# Tuning a nanobody against ribosomal protein S24e

The target is S24e, a protein of the 30S ribosomal subunit, here from the archaeal group Nitrososphaerota.

Target sequence, possibly a single domain of the protein: MEFIETNQTYNKLLKRHELHALIEFEQSPPTRKEMAQAIASRFNVPENHVVILKMECLFGSRRMRVHSHIYDNADDMRRFERGYILKRNELVQ

Starting nanobody (VHH) sequence: QVQLVESGGGLVQAGGSLRLSCAASGFDFEDVMLAWYRQAPGKEREWVAAINGRGGETKYADSVKGRFTISRDNAKNTVYLQMNSLKPEDTAVYYCYVTSDDQYWGQGTQVTVSA

Co-folded model of the target and the binder:
Amino acid sequence: MEFIETNQTYNKLLKRHELHALIEFEQSPPTRKEMAQAIASRFNVPENHVVILKMECLFGSRRMRVHSHIYDNADDMRRFERGYILKRNELVQ
Amino acid sequence: QVQLVESGGGLVQAGGSLRLSCAASGFDFEDVMLAWYRQAPGKEREWVAAINGRGGETKYADSVKGRFTISRDNAKNTVYLQMNSLKPEDTAVYYCYVTSDDQYWGQGTQVTVSA
């Protein structure tokens, strides 16, 4: 998988980076877990600090738009992120 | 909640036809792209066909062009894959795929094409 475009801003109030990425995949769309792992590796952060909010595959291409939050620490992530999003990312039980 | 349920798979002889269905619920069906993927044993999942929500534009993998037709029935929230002139190489589990607020996969339907 390749990162084609990345746009990142820092939210001081919520202690997180807010990432919008365009990625290109080879044969099939990455899973949510694979995407979180790729972001963690790209930005040199722990995987459990990475939250995927949205994954949208683009018609007619092997490209996907991804919206993600990258928290400074896991405690703030659990405090500030919506519970259903944490569960969807398997970051809480 | 988003659900995708594939049906219509089975065993068919080479040269035969099958029609796959994917019943969808839990999202605004008319506005989204849907796709079919397939996975043969021991291989990576690969794209087969896609249909756009707006205008209903279609695209196909080269290996199925002219043999497969993707279509949608918005009144039934269903996408179809008409598979003609089937070959043993088309043997796979076929998956319906959508992106809306997240990406979603159906559980798949097995297609087996005997020589």
């Amino acid at each position: 998988m390749e990162f084609i475009e990345t746009n990142q801003t820092y939210n001081k109030l919520l202690k997180r980076h807010e990432l919008h990425a365009l990625i290109e995949f080879e044969q099939s769309p990455p899973t949510r877990k694979e995407m979180a792992q790729a972001i963690a590796s790209r930005f040199n952060v722990p995987e459990n600090h990475v939250v995927i909010l949205k994954m949208e595959c683009l018609f007619g291409s092997r490209r996907m738009r991804v919206h993600s939050h990258i928290y400074d620490n896991a405690d703030d992530m659990r405090r500030f992120e919506r519970g259903y999003i944490l569960k969807r990312n398997e970051l809480v039980q | 909640q988003v659900q995708l349920v594939e049906s219509g798979g089975g065993l068919v002889q080479a040269g035969g036809s099958l029609r796959l269905s994917c019943a969808a619920s839990g999202f605004d069906f008319e506005d989204v792209m849907l796709a079919w993927y397939r996975q043969a044993p021991g291989k990576e999942r690969e794209w087969v066909a896609a249909i756009n929500g707006r205008g209903g534009e279609t695209k196909y993998a080269d290996s199925v062009k002219g043999r497969f037709t993707i279509s949608r029935d918005n009144a039934k929230n269903t996408v179809y894959l008409q598979m003609n002139s089937l070959k043993p190489e088309d043997t796979a589990v076929y998956y319906c795929y959508v992106t809306s607020d997240d990406q979603y996969w159906g559980q798949g339907t097995q297609v087996t094409v005997s020589a």

Residues are numbered sequentially along each chain, not by an antibody scheme. The structures and binding effects described here, however plausible, are computed rather than measured.

The site on the target includes a loop running through Gln27, Ser28, Pro29 and Pro30, a strand from Leu53 to Cys57, and a following loop that carries Phe59 and Gly60. Met64 lies on another strand, while Arg32 and Arg88 bring positive charge from helices.

In the starting design, the binder's framework residues Tyr37, Glu44 and Trp105 rest against the proline-containing loop. Its CDR1 and CDR2 loops gather around target Phe59, and CDR3 meets the strand, the prolines and the arginines.

## CDR3 along the target strand

Trial 1 makes the CDR3 substitution S100F, and the predicted effect on affinity is beneficial. Binder Ser100 only grazes target Lys54, and Phe100 extends that light contact to Met55 and Glu56. The firmer gains are nearby: binder Asp101 forms a backbone-to-backbone hydrogen bond with target Met55, and binder Gln103 settles against target Met64. The ring may therefore help by changing how the loop lies along the strand. S100F is carried forward.

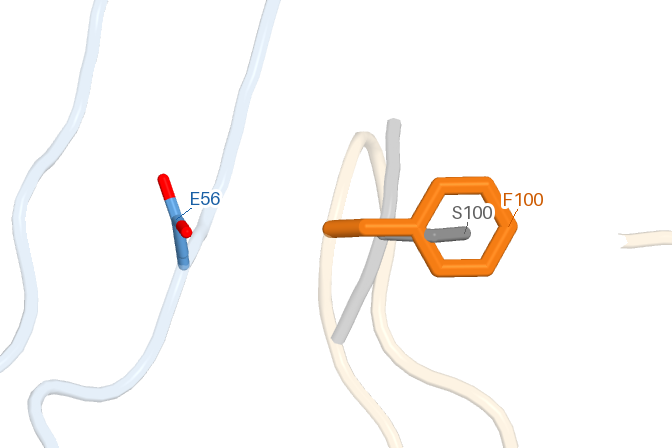
Close-up of S100F, with the old side chain in gray, the new one in orange and target Glu56 in blue. Throughout, dashed lines are the polar contacts of just the one model drawn; a bond that most other predictions lack is treated as absent in the text.

In trial 2, the T99S variant shows essentially unchanged predicted binding. Binder Thr99 lies against target Glu56 and Cys57 and hydrogen bonds to the Cys57 backbone. Serine, which keeps the hydroxyl but lacks the methyl, gives up the packing and bonds to the backbones of Met55 and Cys57. Loss and gain plausibly cancel, and Thr99 stays.

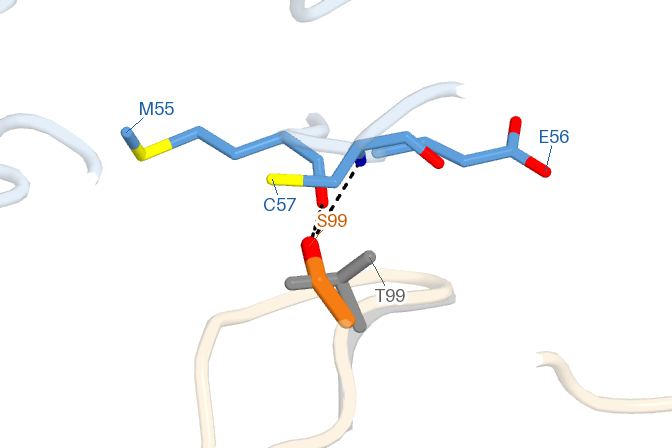
T99S beside target Met55, Glu56 and Cys57.

Following Q103F in trial 3, predicted affinity falls sharply relative to the best design so far. Binder Gln103 hydrogen bonds to the backbone of target Pro30 and touches Met64. With phenylalanine, the binder cannot be placed reliably, so there are no new contacts to read. A reasonable inference is that a bulky ring, unable to make that hydrogen bond, suits the position poorly.

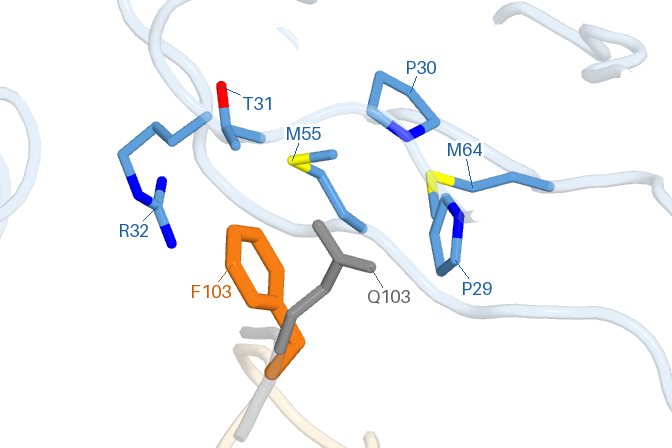
Q103F among target Pro29, Pro30, Thr31, Arg32, Met55 and Met64.

## CDR1 and the acidic stretch of CDR3

Swap in M33Y, as trial 4 does, and the nanobody is predicted to bind more weakly. Binder Met33, in CDR1, rests on target Cys57 and Phe59, and tyrosine touches the same residues. The contacts do not explain the loss, although a flexible methionine may fit this surface more easily than a rigid ring.

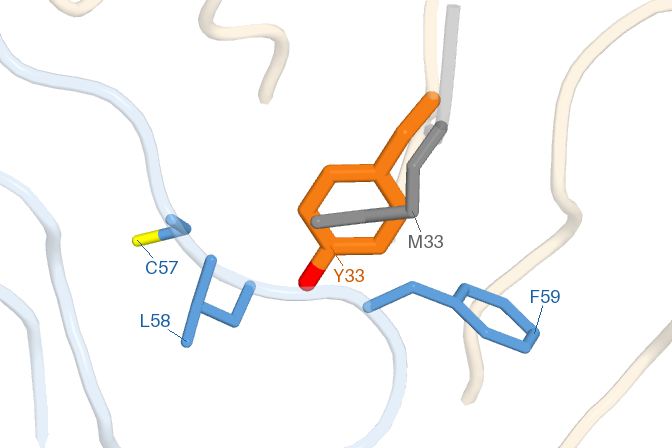
M33Y next to target Cys57, Leu58 and Phe59.

Trial 5 makes the CDR3 substitution D101S, and the expected effect on affinity is detrimental. Binder Asp101 pairs its backbone with that of target Met55 and forms a salt bridge with target Arg88. Serine keeps neither interaction and merely brushes Leu53, Lys54 and Met55. Removing the negative charge probably loosens this part of the loop.

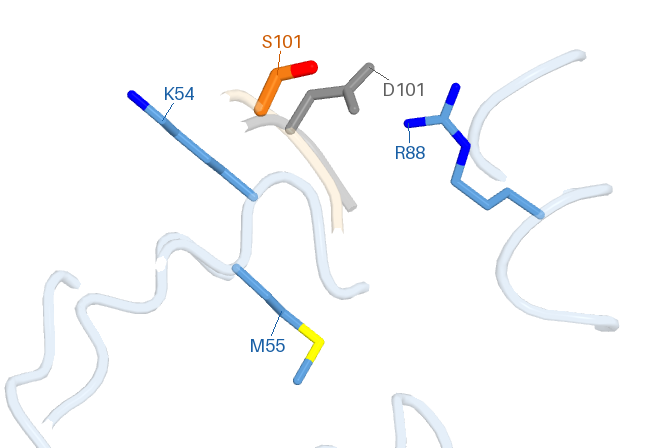
D101S with target Lys54, Met55 and Arg88.

The D101E variant of trial 6 shows reduced predicted binding. Glutamate preserves the charge and the backbone bond to target Met55, yet the salt bridge to Arg88 disappears. Binder Glu44 also loses contact with target Gln27. Charge alone seems insufficient, since an extra methylene can carry a carboxylate away from its partner.

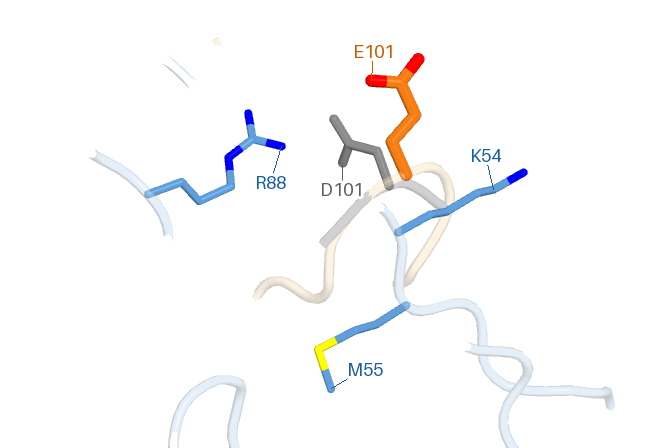
D101E with target Lys54, Met55 and Arg88.

## Around target Phe59, Pro30 and Arg88

Computed affinity decreases greatly following N52L in trial 7. Binder Asn52, in CDR2, sits against target Phe59, whereas the leucine variant yields no dependable bound arrangement. A hydrophobic residue might seem a natural partner for an aromatic ring, but asparagine's shape or polarity may support the CDR2 conformation. The cause remains uncertain.

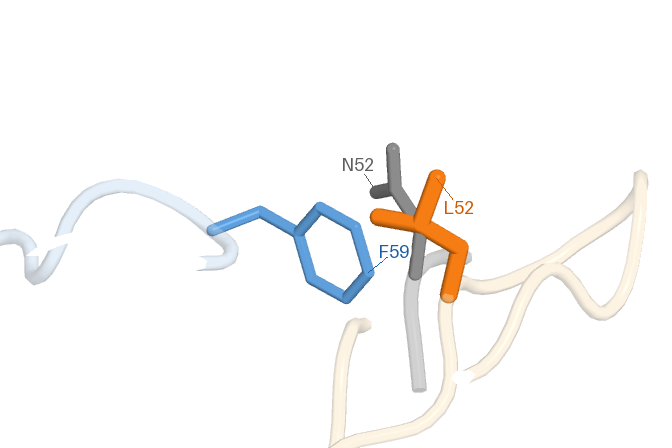
N52L beside target Phe59.

Put in Q103D for trial 8, and the design ends up a far weaker binder in the prediction. Binder Gln103 reaches the target's Pro30 backbone and Met64, but no trustworthy complex emerges with aspartate. An amide can donate a hydrogen bond to a backbone carbonyl and a carboxylate cannot, which may account for the difference.

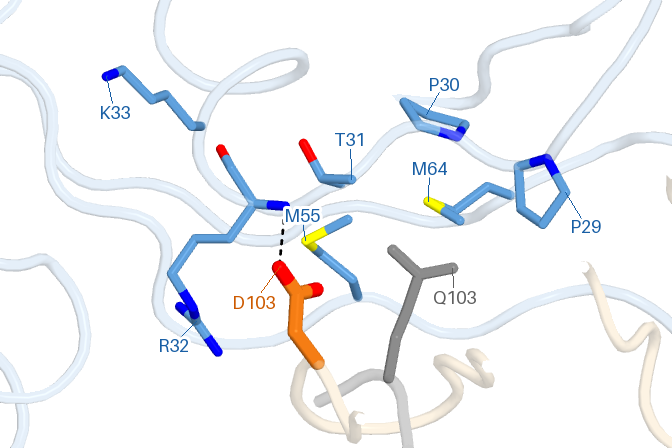
Q103D among target Pro29 to Lys33, Met55 and Met64.

Trial 9 introduces Y104F in CDR3, with a detrimental effect on modelled affinity. Binder Tyr104 makes only glancing contact with target Arg88, and phenylalanine has no consistent contact with the target. The hydroxyl is the only chemical difference, so it seems to contribute, though such light contact does not show how.

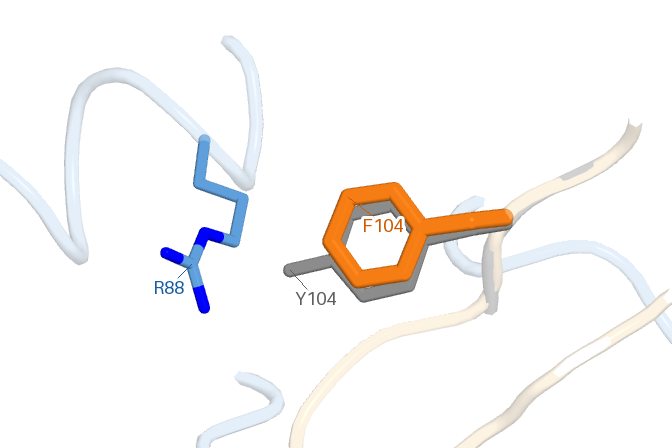
Y104F near target Arg88.

In trial 10, the D101R variant is predicted to bind less well than the best design so far. The backbone bond to target Met55 survives, but the salt bridge to Arg88 is gone. Binder Asp102 also stops packing against Arg88, and binder Gln103 leaves target Met64. A long, positive side chain is probably a poor match for this arginine-bearing patch.

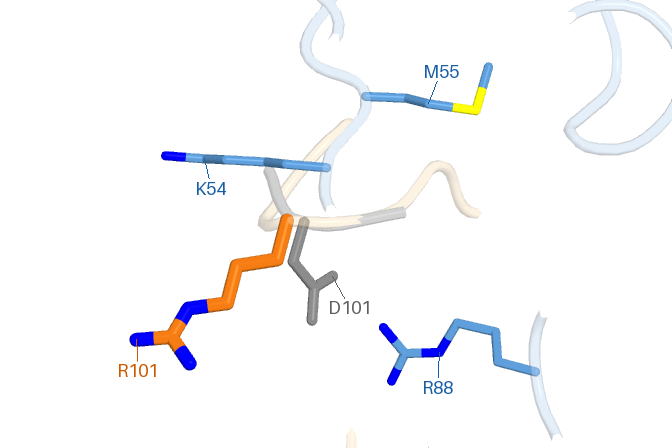
D101R with target Lys54, Met55 and Arg88.

Predicted affinity is roughly maintained following A50S in trial 11. Alanine and serine both lie against target Phe59 from this CDR2 position. There appears to be room for a hydroxyl but little to gain from it, and the binder keeps Ala50.

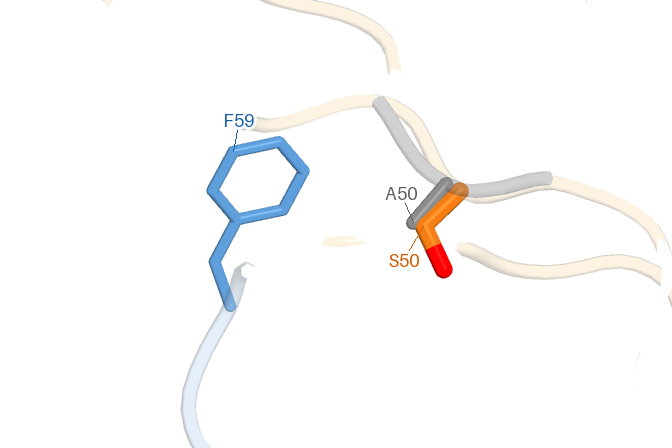
A50S beside target Phe59.

## CDR3 and the target backbone

With F100Y swapped in for trial 12, the nanobody is expected to be a weaker binder. Binder Phe100 skims target Lys54, Met55 and Glu56, while tyrosine skims only Lys54. The backbone bond from binder Asp101 to target Met55 is lost, as is the contact of binder Gln103 with target Met64. These are the very interactions that arrived with S100F. Neither serine nor tyrosine supports them, which suggests that the loop prefers a nonpolar ring here.

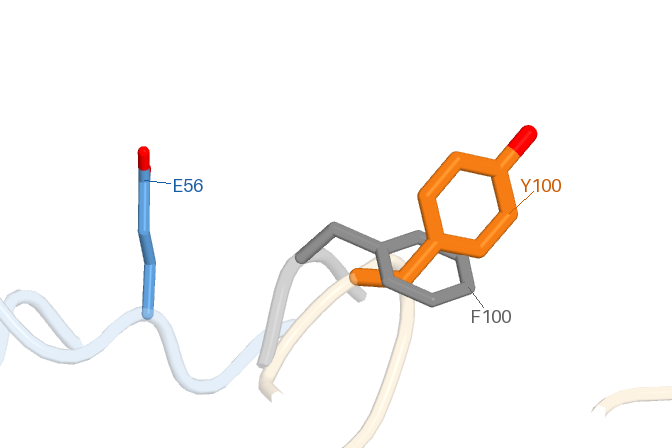
F100Y near target Glu56.

Trial 13 makes the substitution Q103N, and the predicted effect on affinity is strongly beneficial. Asparagine retains the hydrogen bond to the target's Pro30 backbone while giving up the contact with Met64. Nearby, binder Asp101 gains a hydrogen bond from its backbone to target Arg32. Binder Asp102 gains a backbone-to-backbone bond with target Met55, although it no longer packs against Arg88.

The likely reading is that the same amide on a shorter side chain draws CDR3 into a better position for backbone hydrogen bonding. Q103N joins S100F in the best design so far.

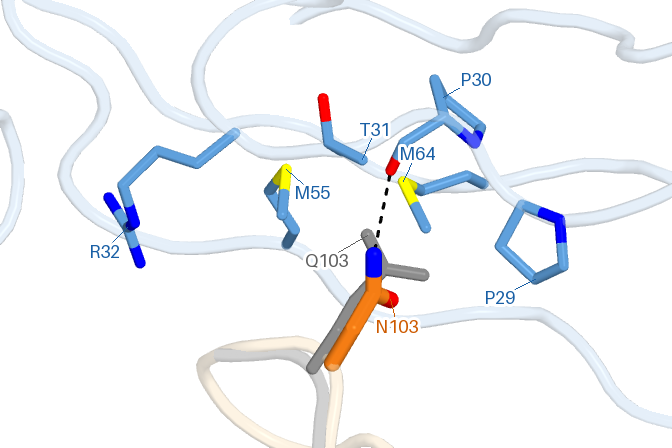
Q103N among target Pro29, Pro30, Thr31, Arg32, Met55 and Met64.

Trial 14 repeats Y104F on this updated design, and the variant shows reduced predicted binding. Once again, the faint contact of binder Tyr104 with target Arg88 gives way to no lasting contact. The preference for tyrosine thus holds with either amide next door.

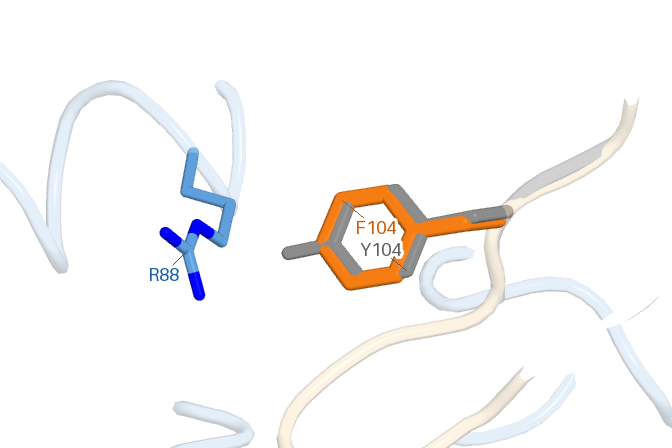
Y104F and target Arg88 in close-up.

Following D101E in trial 15, computed affinity drops steeply against the best design so far. Glutamate keeps the backbone bond to target Met55 but loses both the salt bridge to Arg88 and the backbone hydrogen bond to Arg32. The penalty exceeds that in trial 6, perhaps because binder Asp101 now supports a more extensive network. The cost of a substitution can depend on the design that receives it.

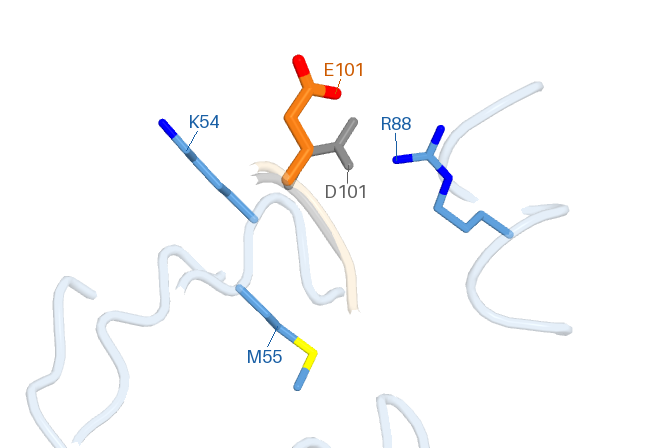
D101E alongside target Lys54, Met55 and Arg88.

Swap in N103T for trial 16, and the nanobody is predicted to bind much more weakly. Threonine leans on target Met55 and lacks the hydrogen bond that binder Asn103 makes to the Pro30 backbone. Its hydroxyl can donate a hydrogen bond, but the short, branched side chain probably cannot place it where the amide reaches.

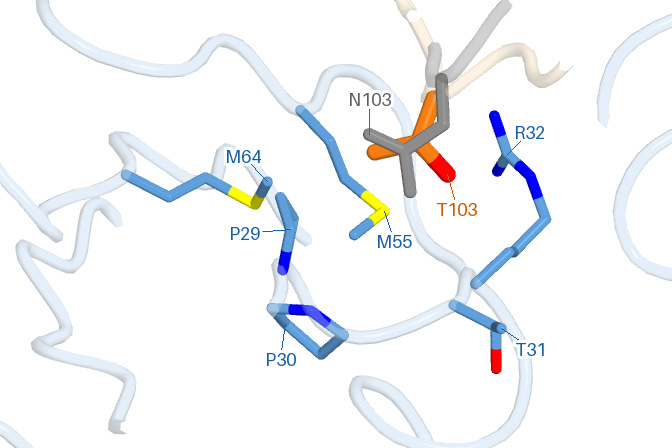
N103T among target Pro29, Pro30, Thr31, Arg32, Met55 and Met64.

## CDR2 against the target's Phe59 loop

Trial 17 introduces K59G in the binder's CDR2, and the expected effect on affinity is severely detrimental. Binder Lys59 lies against target Phe59 and Gly60, whereas the glycine variant cannot be positioned with confidence. Lysine's long hydrocarbon stem can serve as a packing surface. Glycine removes that surface and makes the backbone more flexible, and either change could underlie the loss.

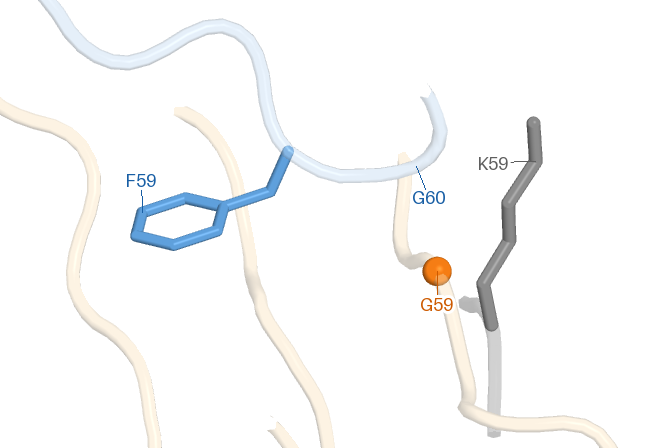
Binder substitution K59G beside target Phe59 and Gly60.

## The whole interface

The best design overall carries S100F and Q103N. It is predicted to bind far better than the starting nanobody, and its interface is modelled with confidence.

Final sequence: QVQLVESGGGLVQAGGSLRLSCAASGFDFEDVMLAWYRQAPGKEREWVAAINGRGGETKYADSVKGRFTISRDNAKNTVYLQMNSLKPEDTAVYYCYVTFDDNYWGQGTQVTVSA

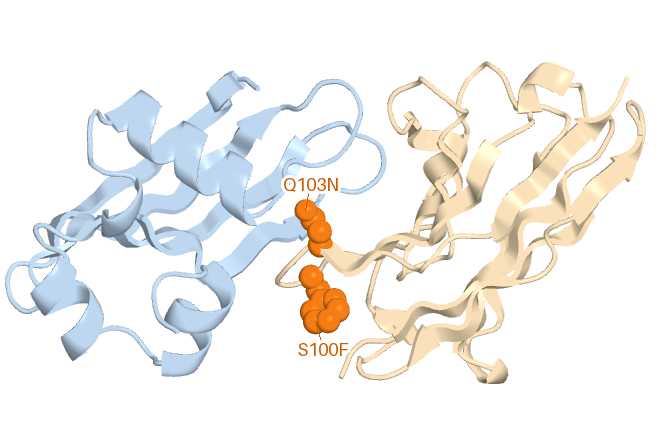
The final complex, with the target in pale blue, the binder in pale orange and the side chains changed by S100F and Q103N as orange spheres.

The predictions favor a CDR3 that hydrogen bonds to the target backbone at Pro30 and Met55 while presenting negative charge to the arginines. Binder position 103 does best with the short amide of asparagine, well ahead of glutamine, and phenylalanine, aspartate and threonine are all costly there. Position 100 prefers phenylalanine to serine or tyrosine, apparently through its effect on neighboring residues.

At binder position 101, aspartate is the only residue tried that forms the salt bridge with target Arg88, so serine, arginine and even glutamate are best avoided. Binder Asp102 pairs with target Arg32 and Arg88, though no trial varies it. Tyr104 does better with its hydroxyl, while position 99 accepts threonine or serine.

Around target Phe59, the predictions favor keeping binder Met33, Asn52 and Lys59 over tyrosine, leucine and glycine respectively, with a small alanine or serine at position 50. Binder Tyr37, Glu44, Glu57, Tyr97 and Trp105 complete the modelled interface, but their preferences are untested. Across this site, the predictions favor well-placed polar groups and caution against trading them for hydrophobic bulk.